# Mutating a nanobody against a mannose-6-phosphate receptor domain

The target was an MRH domain of the human cation-independent mannose-6-phosphate receptor, which delivers enzymes to lysosomes. The site spanned strands and loops, mixing aromatic and charged side chains.

Target sequence: ENCTVFDSQAGFSFDLSPLTKKNGAYKVETKKYDFYINVCGPVSVSPCQPDSGACQVAKSDEKTWNLGLSNAKLSYYDGMIQLNYRGGTPYNNERHTPRATLITFLCDRDAGVGFPEYQEEDNSTYNFRWYTSYACPE

Starting nanobody: EVQLVESGGGLVQPGRSLTLSCAASGFTIDGYTMGWYRQAPGKQRELVAAITDNGTNYADSVKGRFTISRDNAKNSIYLQMNSLRPEDTALYYCAAREPGTTWTYWGQGTQVTVSS

Predicted structure:
Amino acid sequence: ENCTVFDSQAGFSFDLSPLTKKNGAYKVETKKYDFYINVCGPVSVSPCQPDSGACQVAKSDEKTWNLGLSNAKLSYYDGMIQLNYRGGTPYNNERHTPRATLITFLCDRDAGVGFPEYQEEDNSTYNFRWYTSYACPE
Amino acid sequence: EVQLVESGGGLVQPGRSLTLSCAASGFTIDGYTMGWYRQAPGKQRELVAAITDNGTNYADSVKGRFTISRDNAKNSIYLQMNSLRPEDTALYYCAAREPGTTWTYWGQGTQVTVSS
């Protein structure tokens, strides 16, 4: 429920709840797709499934994929805050691999809230980087 | 030797447009993430727009009004600012970084003032 994570080795606590949209989502535009993402909560955008933490919509025909369920918690790994949404729309492959999303939050004291930046789809996971002042140790 | 030089700022009335330019020298912008930041008086600097090889991203406050673009041949990026509002008044900075790293290069900024 809390959008927080604690680095017990360094003693830093991080709270990303200011990034959570109560209604709506962060929209990330690419040439063929729009992505909708939230932090510590579901996306609230009409074509997206209500339990989506991240959602992909094709610009050509509005076909929609769930990129992972919003029921994930923040983790702190190797100096980085991460959020991993899992259990999304399966690929049409032999294994029916569920789609997932990995958001890596990076400190940028000048960014304010910032915004997610799409990186790539790799190994069934949609990768985003998000530079934000809220990922900075205080 | 490395420089980012912003230009195109000025005093404009609300509702008008400006185009900011950022010319890079000493490195090629190809492969870098390029961004525009702004800092209003008495406020913290904020990221306004970024362009990567994968697309563009905008802060909610400027989405639909501002457009970032890149011209690798001129080693430059641009910020088209339409429907300007008084709250867009700020010193605008160009910045460059390799993806996944901290910002490597910063410009000195160009002032935009939106006032009647």

All complexes were computed models, and all binding outcomes were predictions drawn from them. Numbering is sequential along each chain.

Initially, the binder's framework lay against target D108, D110, A111 and F115. CDR2 met target F115 and E117 through Q119, while CDR3 reached target D108, E117 and Y131. Each round mutated the template, meaning the best design so far.

## Round 1: N54L, G55A, T56I

With N54L, G55A and T56I in CDR2, the modelled interface improved greatly, and this design became the template. L54 still lay against target Y118 but gave up asparagine's hydrogen bonds to the target backbone. A55 grazed the surface, and I56 formed a main-chain hydrogen bond with the backbone of target E29. The pose shifted, bringing binder T33 and T52 onto target E117. Better seating of the loop may explain the gain, though no single mutation could be credited.

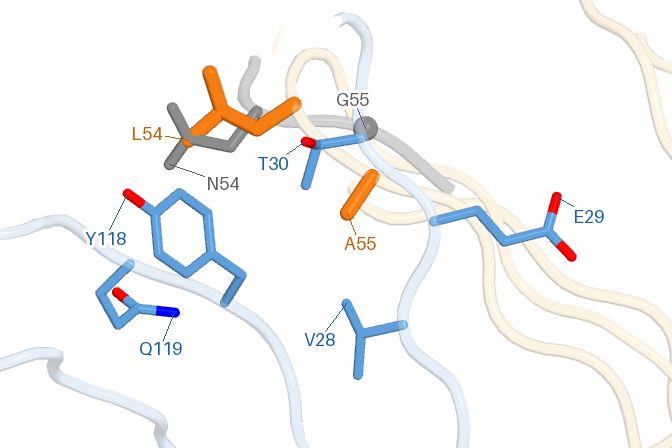
N54L and G55A near target V28, E29, T30, Y118 and Q119, with old side chains gray, new ones orange and target residues blue. These views use one predicted model apiece and draw its polar contacts as dashes; the text goes by what most predictions agree on, which may be fewer bonds.

## Round 2: D30S, W103G

Pairing D30S in CDR1 with W103G in CDR3 left predicted binding about level, so the template stayed. Binder position 30 had no stable contact either way. Glycine lost tryptophan's packing against target A111 and F115 and its backbone hydrogen bond to target D108. New contacts, including a salt bridge from binder R97 to target D108, may have compensated.

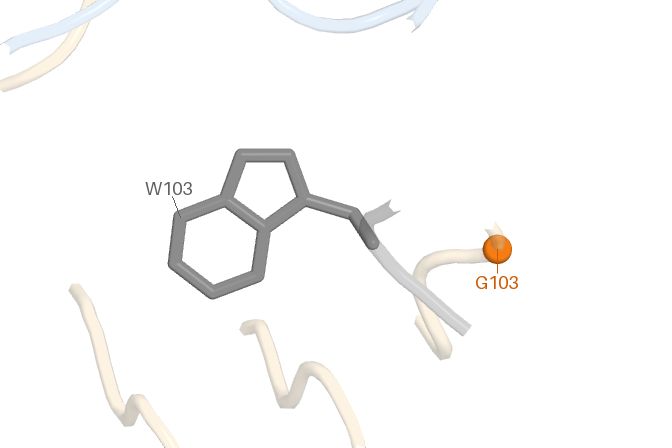
W103G, with the old binder superimposed on the new pose.

## Round 3: T104A

T104A in CDR3 probably diminished predicted binding and was not adopted. Neither residue held a contact with the target. Binder Y37 lost its hydrogen bond to the backbone of target A111, suggesting at most an indirect effect.

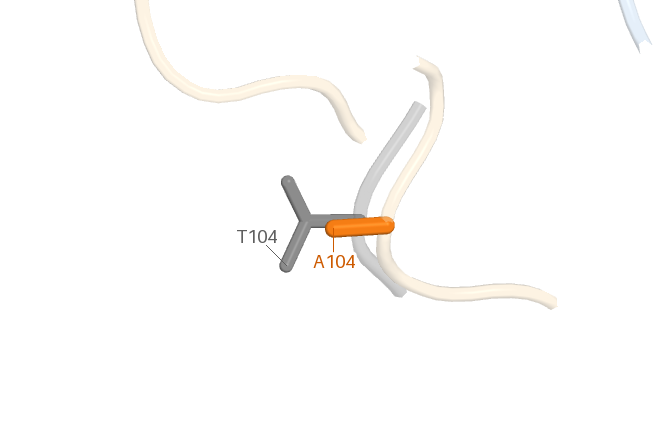
The T104A mutation in close-up.

## Round 4: T101R, T104A

Together, T101R and T104A in CDR3 were predicted to boost binding, and both entered the template. R101 kept threonine's backbone hydrogen bond to target Y131, while A104 brushed target D108. Binder R97 switched its salt bridge from target E117 to D108, and framework Q44 and W106 settled against target G112 and D110, respectively. Comparison with round 3 pointed to T101R as the useful addition, although its own contacts did not explain why.

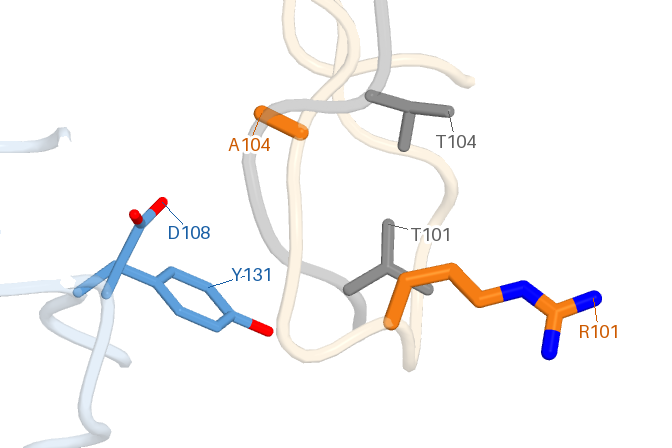
T101R and T104A with target D108 and Y131.

## Round 5: N57D, Y58S

The modelled interface deteriorated with N57D and Y58S in CDR2, and both were dropped. D57 still touched target V28 and F115 but lost the hydrogen bond to the backbone of target P116, whose carbonyl needs a donor that aspartate lacks. Serine also gave up tyrosine's packing against target E29. Either loss could have mattered.

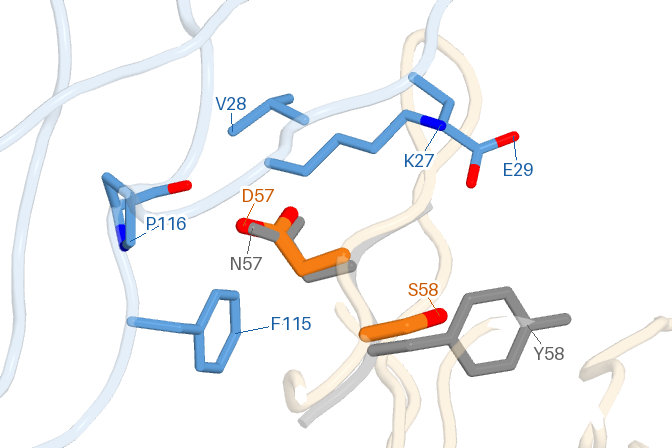
N57D and Y58S with target K27, V28, E29, F115 and P116.

## Round 6: T33R, L54V, Y58D

Combining T33R in CDR1 with L54V and Y58D in CDR2 made little difference to predicted binding, and the template stood. R33 formed a salt bridge with target E117 and reached target Y131, while position 54 moved from target Y118 to Q119. In the shifted pose, target E29 lost both its packing with binder position 58 and its backbone bond to I56. Gains and losses apparently cancelled.

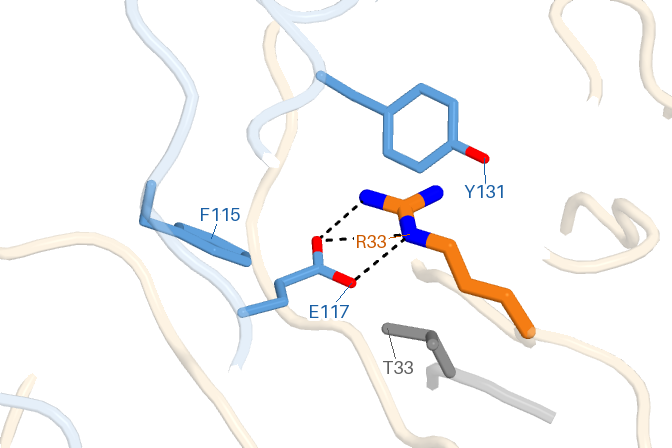
T33R with target F115, E117 and Y131.

## Round 7: A50V, A55L

A50V and A55L in CDR2 were predicted to diminish binding sharply and were discarded. In the template, A50 rested on target F115, and A55 skimmed target V28, E29, T30 and Y118. Larger side chains may have crowded these spots, but the mutant yielded no reliable pose in which to check.

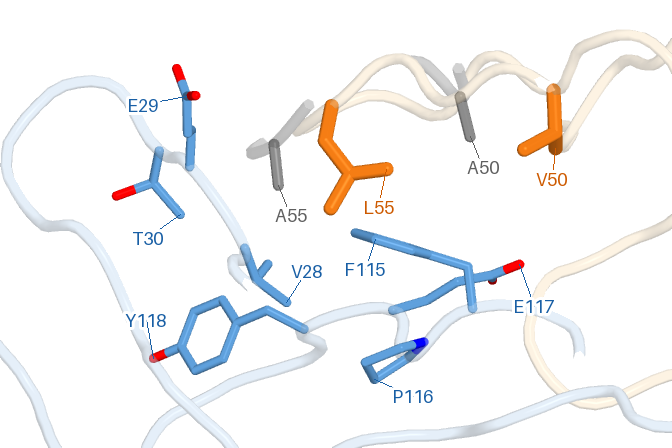
A50V and A55L with target V28 through T30 and F115 through Y118.

## Round 8: T52S

With T52S in CDR2, the modelled interface deteriorated severely, so threonine stayed. T52 had packed against target E117, whereas serine, one methyl group smaller, made no lasting contact. Binder T33 also lost its hydrogen bond and packing there. The methyl probably helped seat both threonines around the glutamate.

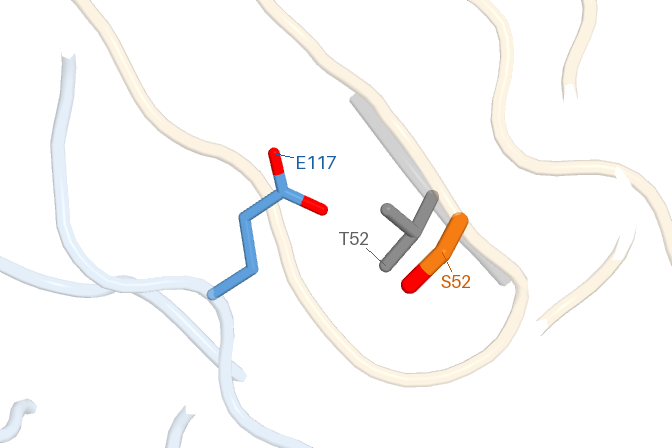
T52S beside target E117.

## Round 9: L54Q

L54Q in CDR2 diminished predicted binding and was rejected. Glutamine stayed against target Y118 and added a hydrogen bond to the backbone of target Q119, but binder T52 came away from target E117. Leucine may have suited the aromatic ring better, since a polar amide must shed water to bind.

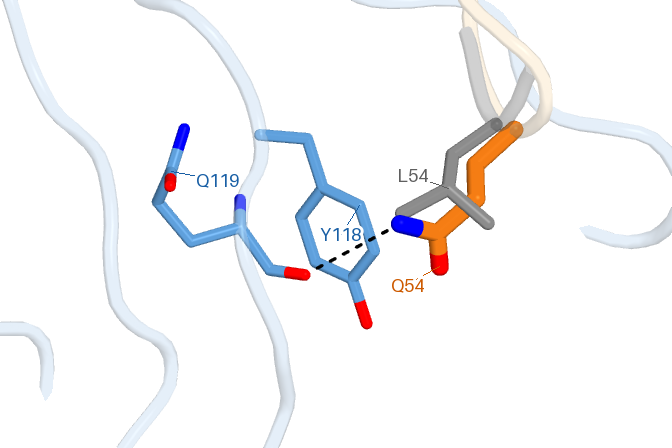
L54Q with target Y118 and Q119.

## Round 10: R97V

Predicted binding fell steeply with R97V in CDR3, leaving the template unchanged. Arginine had formed a salt bridge with target D108 and lain against target Y131. Short, uncharged valine could presumably replace neither contact, although no trustworthy pose emerged to confirm this.

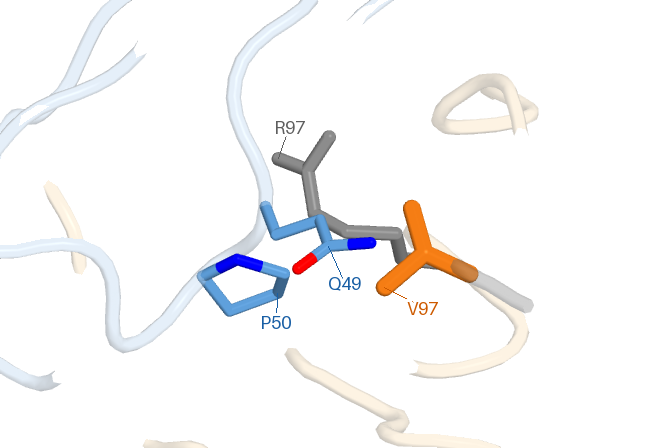
R97V with target Q49 and P50, the old binder superimposed on the new pose.

## Round 11: W103G

On its own, W103G in CDR3 improved the modelled interface and joined the template. Neither residue made a stable target contact, so the contacts did not explain the gain. In round 2, this mutation had come with D30S and removed a tryptophan that still engaged the target, which may account for the different result.

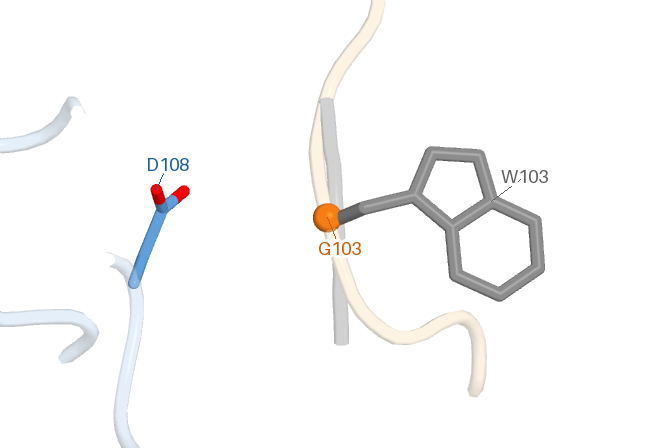
W103G near target D108.

## Round 12: T33N, A50F, I56H

T33N in CDR1, with A50F and I56H in CDR2, greatly diminished predicted binding, and none was kept. N33 retained the hydrogen bond to target E117 but lost threonine's packing there and on target F115. F50 met target E117 instead of F115. H56 preserved the backbone bond to target E29 and added further contact with it. Losses around target F115 and E117, including binder T52's packing, plausibly outweighed that addition.

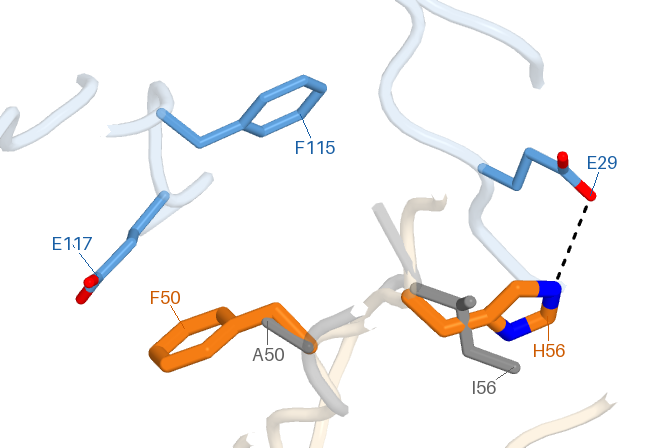
I56H and A50F with target E29, F115 and E117.

## Round 13: T52R, Y58R

The modelled interface deteriorated when CDR2 received T52R and Y58R, so the template held. R52 traded packing against target E117 for a hydrogen bond to the backbone of target Y118. R58 replaced tyrosine's packing against target E29 with a salt bridge. Binder L54 also left target Y118, and binder K63 came close to the like-charged target K27. The new polar contacts apparently failed to repay the disturbed fit.

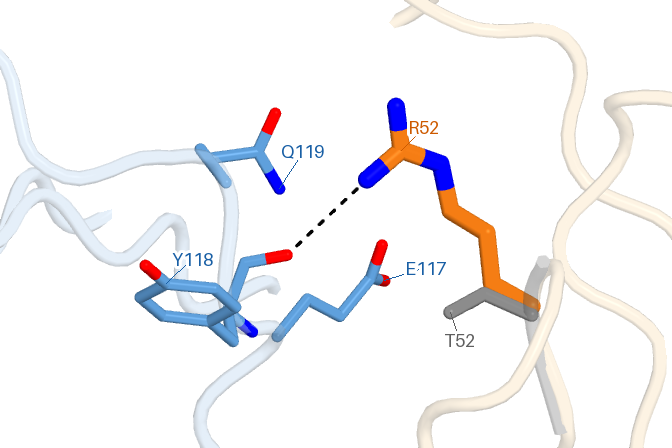
T52R with target E117, Y118 and Q119.

## Round 14: R101S

R101S in CDR3 left the modelled interface essentially unchanged and was not carried forward. In this template arginine only grazed target Y131, while serine bonded to it through the backbone. The long, charged side chain therefore seemed dispensable here.

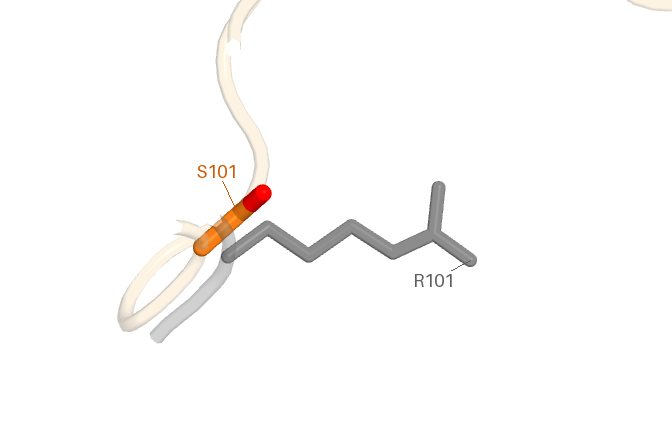
The R101S mutation in close-up.

## Round 15: A50V, N57F, R101Y

A50V and N57F in CDR2, plus R101Y in CDR3, were predicted to diminish binding and were set aside. V50 remained on target F115, hinting that A55L had been the greater problem in round 7. F57 spread across target Y26, K27, F115 and P116, but lost asparagine's contact with target V28 and its hydrogen bond to the P116 backbone. Y101 made a backbone bond to target Y131, while framework Q44 and W106 lost their packing. As in round 5, the missing P116 bond was a plausible but unisolated cause.

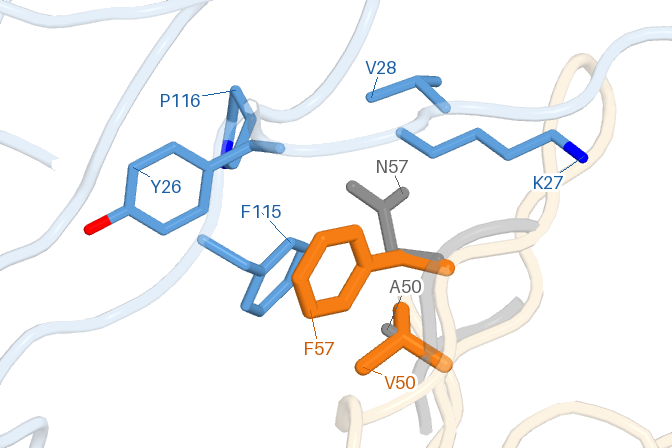
N57F and A50V with target Y26, K27, V28, F115 and P116.

## The resulting design

The best design came from round 11 and carried N54L, G55A, T56I, T101R, W103G and T104A. Its interface was confidently modelled and predicted to be far better than the starting one.

Final sequence: EVQLVESGGGLVQPGRSLTLSCAASGFTIDGYTMGWYRQAPGKQRELVAAITDLAINYADSVKGRFTISRDNAKNSIYLQMNSLRPEDTALYYCAAREPGRTGAYWGQGTQVTVSS

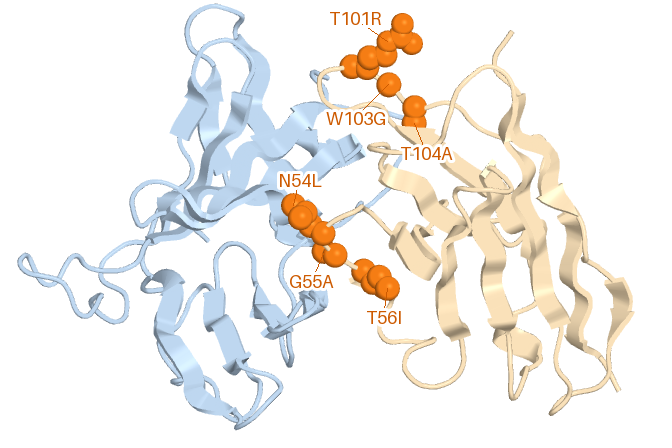
The whole final complex, with the target pale blue, the binder pale orange and side chains that differ from the start as orange spheres.

## What this target wants

The predictions favored compact residues around target F115 and E117, supplied by binder T33, A50 and especially T52. Single mutations also supported arginine at binder position 97, spanning target D108 and Y131, and hydrophobic leucine at 54, against target Y118.

Evidence from combined mutations was less specific. It favored a small residue at binder position 55, backbone pairing from 56 to target E29, a hydrogen-bond donor at 57 for target P116, and tyrosine at 58. The framework completed the modelled interface, notably through L47 on target F115 and D60's salt bridge to target K21. Binder position 101 tolerated serine, and 103 did better as glycine once its tryptophan no longer touched the target.

The models argued against trimming binder T52 or R97 and, more tentatively, against adding bulk at 50 and 55. New hydrogen bonds or salt bridges generally brought no predicted benefit when they came at the expense of CDR2's existing packing.